The target, a phage gp6-like head-tail connector protein: MAIKDLLTKVSDDDLSMVKLSLRLDTDADDLLLMTLIKAARRDVIGQVGEEIDDFFDDNEIFETAVIIEVSHLYSHREAVSTQQTFEVPMAFYSLINSMKDDYRYQMFLKESDQP

The starting binder, a nanobody: EVQLVESGGGLVQPGGSLRLSCAASGRTSSIQAMAWFRQAPGQEREFVAGINRVFEKILYADSVRGRFTNSRDNSKNTLYLQMNSLRAEDTAVYYCAAVVRLFFAQSLGPENMDYWGQGTLVTVSS

The target site combines a helical surface, where Ala39, Ala40 and Leu73 lie among charged residues, with a loop running from Arg77 to Val88. Numbering is sequential along each chain rather than by an antibody scheme. All structures and outcomes here come from computational prediction, not measurement. Each trial is compared with the template, the best design so far.

What does Lys57Glu/Leu59Ser/Asn112Gln do to the starting design? Predicted binding is reduced. In CDR2, Lys57 loses its salt bridge to target Glu78 and its hydrogen bond to the Arg77 backbone, while Ser59 gives up packing on target Ser81. In CDR3, packing replaces position 112's hydrogen bond to target Thr85. An acid probably suits the neighbourhood of Glu78 poorly.

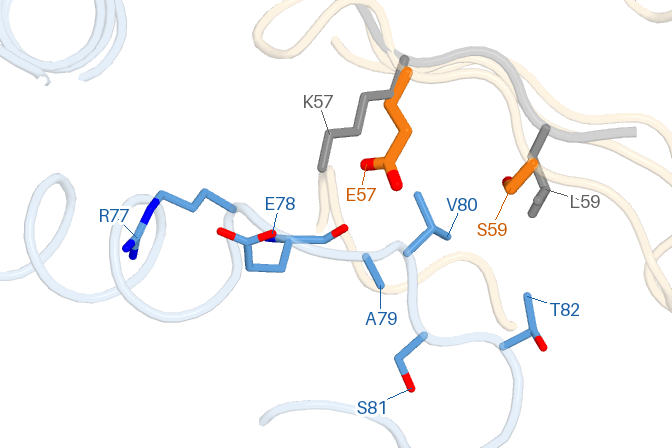
Lys57Glu/Leu59Ser beside target Arg77 to Thr82, with old side chains gray, new ones orange and target residues blue. Each close-up shows one of several predicted models, with close polar atoms joined by dashes; the description keeps to bonds found in a majority of the models.

How does Leu59Ala/Asn112Ala fare? Predicted affinity decreases. Alanine keeps neither the packing on target Ser81 nor the hydrogen bond to Thr85, suggesting that at least one of these loop contacts matters.

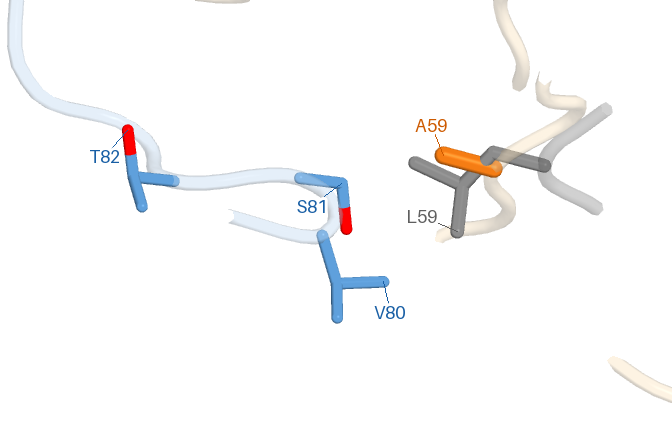
Leu59Ala beside target Val80, Ser81 and Thr82.

What follows from Phe103Leu/Phe104Met/Leu108Ser in CDR3? Predicted binding is greatly reduced, and the binder cannot be placed reliably. The template's two rings cover a target patch including Phe86, Val88 and Phe92, and Leu108 rests on target Val80. Changing so much nonpolar surface at once may be the cause.

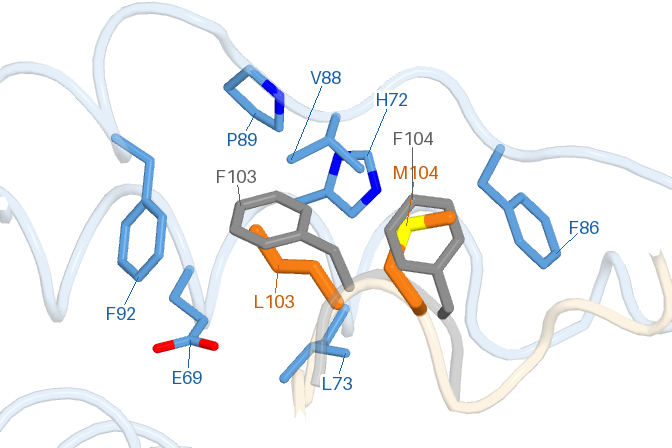
Phe103Leu/Phe104Met near target His72, Phe86, Val88 and Phe92.

And Gln32Phe/Gln106Leu/Gly109Ile? Predicted binding is improved, and this becomes the template. In CDR1, Phe32 lies against target Ala39, Arg42 and Asp43, where glutamine had no stable contact. In CDR3, Leu106 gives up a hydrogen bond to target His76 but reaches Leu73 and Phe86, natural partners for a nonpolar side chain. Ile109 adds packing on target Thr82, and binder Arg27 and Ser29 gain polar contacts with target Glu50 and Arg42. No single edit can take the credit.

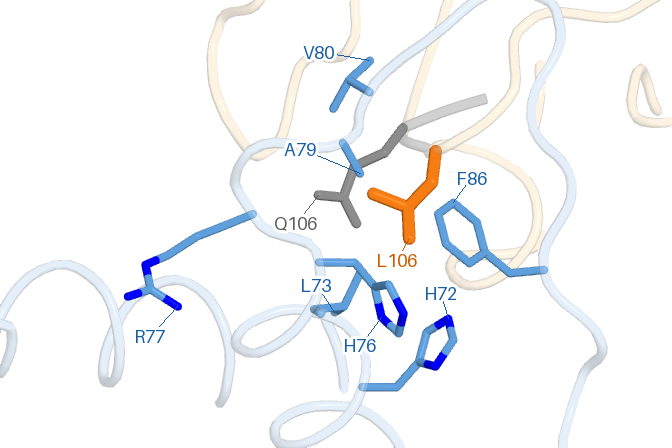
Gln106Leu among target Leu73, His76, Val80 and Phe86.

What is the effect of Ser30Asp/Phe32Trp/Leu106Phe? Predicted affinity decreases sharply. Asp30 forms a salt bridge with target Arg42 but sits near the like charge of Glu50, and binder Ser29 loses its hydrogen bond. Both larger rings still pack, though Phe106 leaves target His76. Repulsion and crowding are plausible causes.

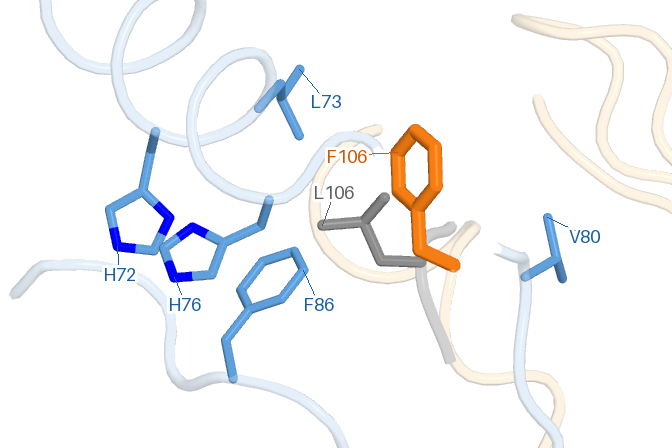
Leu106Phe among target Leu73, His76, Val80 and Phe86.

How does Ser29Phe/Phe32Tyr/Leu102Tyr compare? It is predicted to impair binding severely, leaving no dependable model of the complex. The template's Leu102, in CDR3, nestles among target Ala39, Ala40, Asp43, Glu69 and Leu73, where tyrosine may not fit. Phe29 also lacks the hydroxyl that bonds to target Arg42.

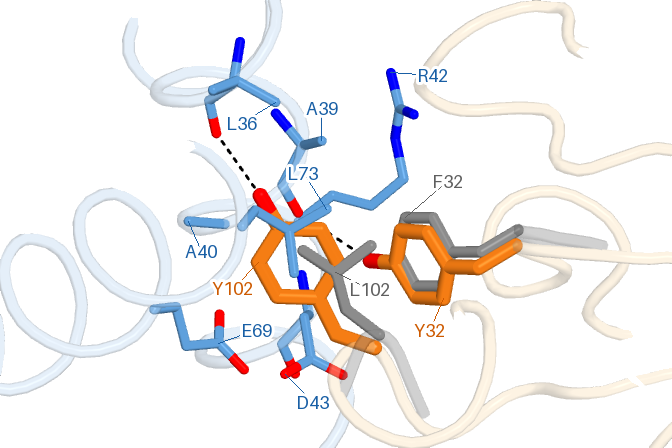
Leu102Tyr/Phe32Tyr near target Ala39, Arg42, Asp43 and Leu73.

What about Val54Tyr/Leu59Trp/Leu106Ile? Predicted binding is reduced. Tyr54 gains packing on target Thr35, Leu36 and Ala39, and Ile106 keeps leucine's partners. However, Trp59 loses target Ser81 and Thr82, and binder Lys57 loses its salt bridge. CDR2's looser hold on the loop may outweigh its gain on the helix.

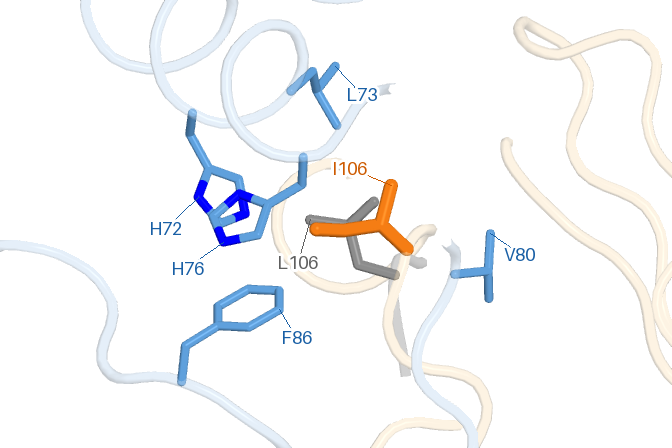
Leu106Ile beside target Leu73, His76 and Phe86.

Where does Phe103Tyr/Leu106Tyr/Ile109Ser lead? Predicted affinity decreases. Tyr103 packs as before and Tyr106 adds a hydrogen bond to the backbone of target Leu73. Ser109, though, only grazes target Thr82, and binder Leu102 slips off target Ala40. The new bond apparently does not repay the lost packing.

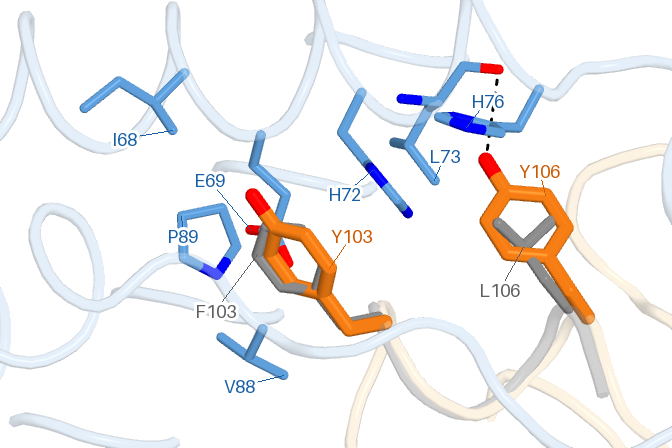
Leu106Tyr/Phe103Tyr near target His72, Leu73, His76 and Val88.

What happens with Val54Thr/Leu106Gln/Leu108Gly? Predicted binding is much reduced, with no trustworthy docking. All three edits remove nonpolar surface. Gln106 docked in the starting design, so it is unlikely to be the whole explanation. Flexible glycine may loosen the backbone hydrogen bonds from binder positions 106 and 108 to target Ser81.

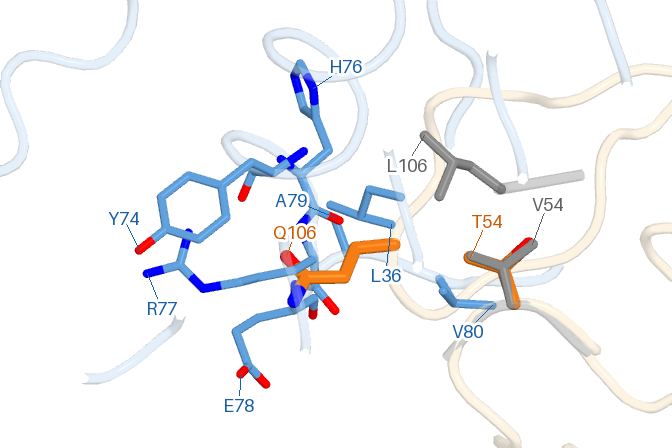
Leu106Gln/Val54Thr laid onto the template's pose, near target Leu36, His76 and Val80.

How does Ser30Arg/Phe55Leu/Phe103Ser turn out? Predicted affinity increases, and all three edits carry forward. Arg30 reaches target Gly46 and hydrogen-bonds to its backbone. Leu55 keeps only target Arg77 of its former partners, and Ser103 gives up the ring's broad packing. Arginine may suit a region near target Glu50, but the contacts do not explain why so much packing is dispensable.

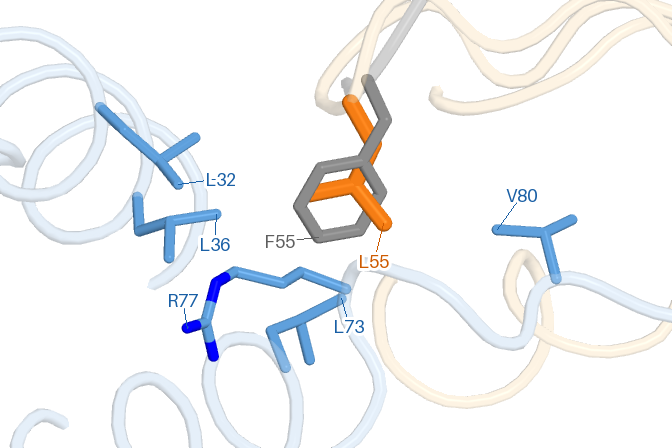
Phe55Leu near target Leu32, Leu36, Leu73 and Arg77.

What does Phe32Tyr/Ser103Phe/Ile109Glu do to this template? It is predicted to impair binding strongly. Phe103 regains its patch around target Val88 and Phe92, Tyr32 trades some packing for hydrogen bonds to the helix backbone, and Glu109 loses its hold on target Thr82. Restoring contacts at one position does not ensure a better interface.

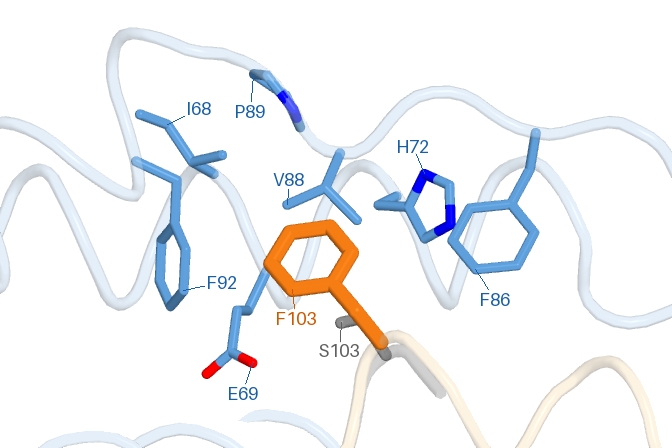
Ser103Phe near target Glu69, His72, Val88 and Phe92.

And Phe32Val/Val100Ile? Predicted binding is essentially unchanged, so the template stays. Val32 has no lasting contact, and either residue at 100 merely brushes target Asp43. Phe32's packing therefore seems dispensable here, unless Ile100 compensates indirectly.

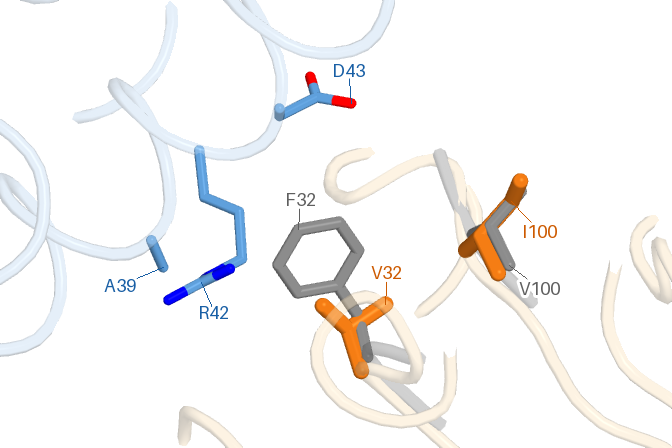
Phe32Val/Val100Ile near target Ala39, Arg42 and Asp43.

What comes of Ser29Tyr/Leu102Arg/Ile109Phe? Predicted affinity decreases steeply, and the binder's placement becomes uncertain. Although target Asp43 and Glu69 flank Leu102, its niche is partly nonpolar and may not accommodate arginine. The new rings could also disturb contacts with target Arg42 and Thr82.

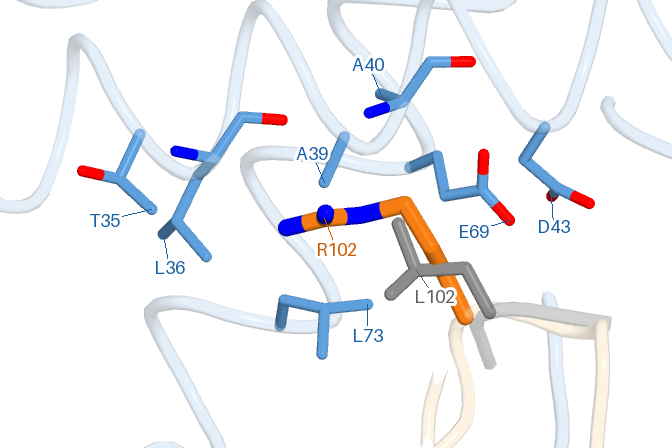
Leu102Arg laid onto the template's pose, among target Ala39, Asp43, Glu69 and Leu73.

How does Lys57Ser/Ser107Gly/Ile109Pro fare? Predicted binding is greatly reduced. The salt bridge to target Glu78 and the hydrogen bond to the Gln84 backbone disappear, while position 109 shifts from target Thr82 to Thr85. Binder Leu106 also loses target Leu73, suggesting that glycine and proline reshape CDR3.

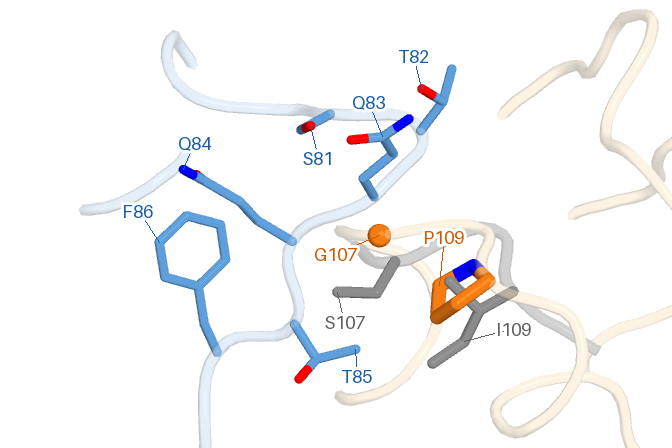
Ile109Pro/Ser107Gly along target Ser81 to Phe86.

What is the effect of Ser29Arg/Leu106Ile? Predicted affinity decreases sharply, and no reliable complex emerges. Ile106 kept its contacts in an earlier trial, so suspicion falls on Arg29, which replaces a hydrogen-bond partner of target Arg42 with a bulky like charge.

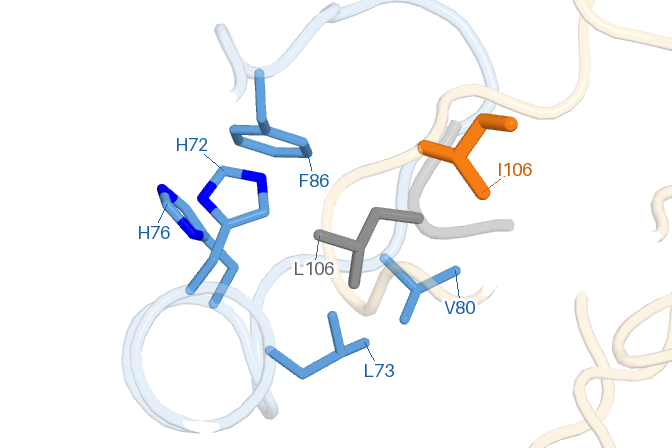
Leu106Ile laid onto the template's pose, beside target Leu73, His76 and Phe86.

What about Val99Ile/Phe104His? It is predicted to improve binding and becomes the template. Position 99 makes no stable target contact before or after, and both rings at 104 only skim target Tyr93. The contacts do not explain the gain, though an effect on CDR3's shape is possible.

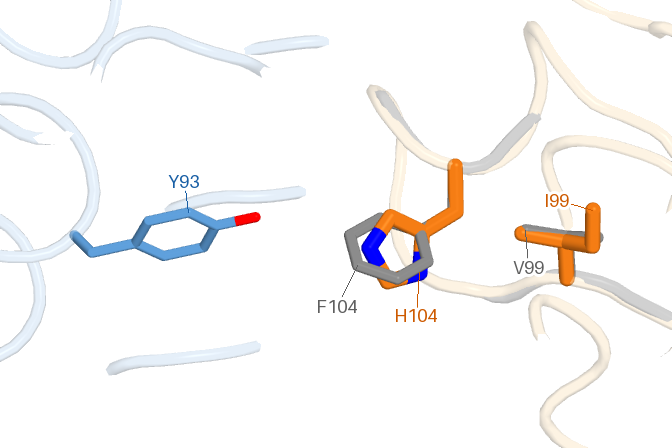
Phe104His/Val99Ile with target Tyr93.

Where does Phe32Gln/Lys57Gln/Ser103Phe lead? Predicted binding is much reduced. Phe103 again packs broadly, but Gln32 hardly meets the helix, and Gln57 bonds to the backbone of target Arg77 without the salt bridge to Glu78. Binder Arg30 also loses its bond to target Gly46. The lost charge pair and the restored ring could each contribute.

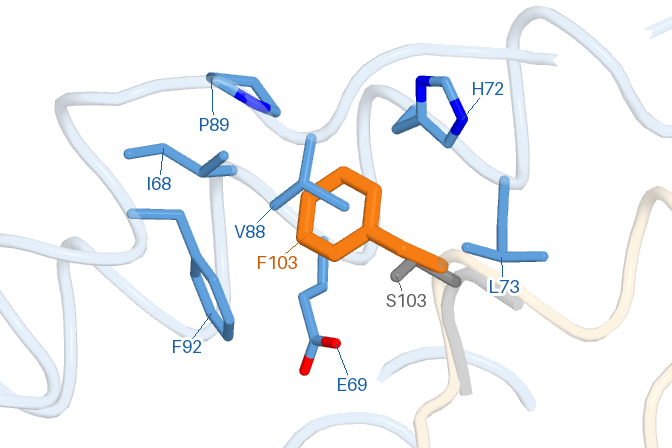
Ser103Phe near target Ile68, His72, Pro89 and Phe92.

The best design, with predicted binding greatly improved over the start, is the template produced by Val99Ile/Phe104His: EVQLVESGGGLVQPGGSLRLSCAASGRTSRIFAMAWFRQAPGQEREFVAGINRVLEKILYADSVRGRFTNSRDNSKNTLYLQMNSLRAEDTAVYYCAAIVRLSHALSLIPENMDYWGQGTLVTVSS

In all, it carries Ser30Arg/Gln32Phe/Phe55Leu/Val99Ile/Phe103Ser/Phe104His/Gln106Leu/Gly109Ile, and its interface is modelled with confidence.

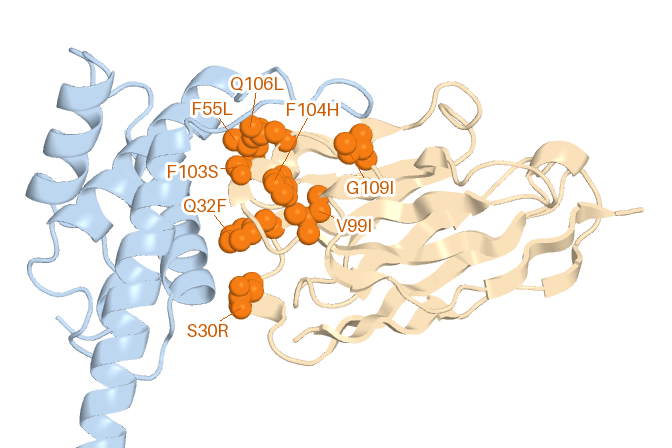
The final complex, with the target pale blue, the binder pale orange and side chains that differ from the start as orange spheres.

For this target, the predictions favor medium-sized aliphatic side chains in CDR3: Leu102 against target Ala39, Ala40 and Leu73, Leu106 against target Leu73, His76 and Phe86, and Ile109 on target Thr82. They favor a firm hold on the target loop, with binder Lys57 pairing with Glu78, binder Leu59 covering Val80 to Thr82, and binder residues 106 to 108 hydrogen-bonding to the backbone at Ser81 and Gln84. In CDR1, the favored design presents Arg27 to target Glu50 and Arg30 to target Gly46, while phenylalanine appears unnecessary at binder positions 32, 55 and 103.

The predictions disfavor designs that remove the positive charge at binder position 57, put bulky residues at 29 or 102, place rings at 106, make 109 polar, or introduce glycine or proline at 107 to 109. Because the edits came in groups, each of these single-position preferences remains an inference.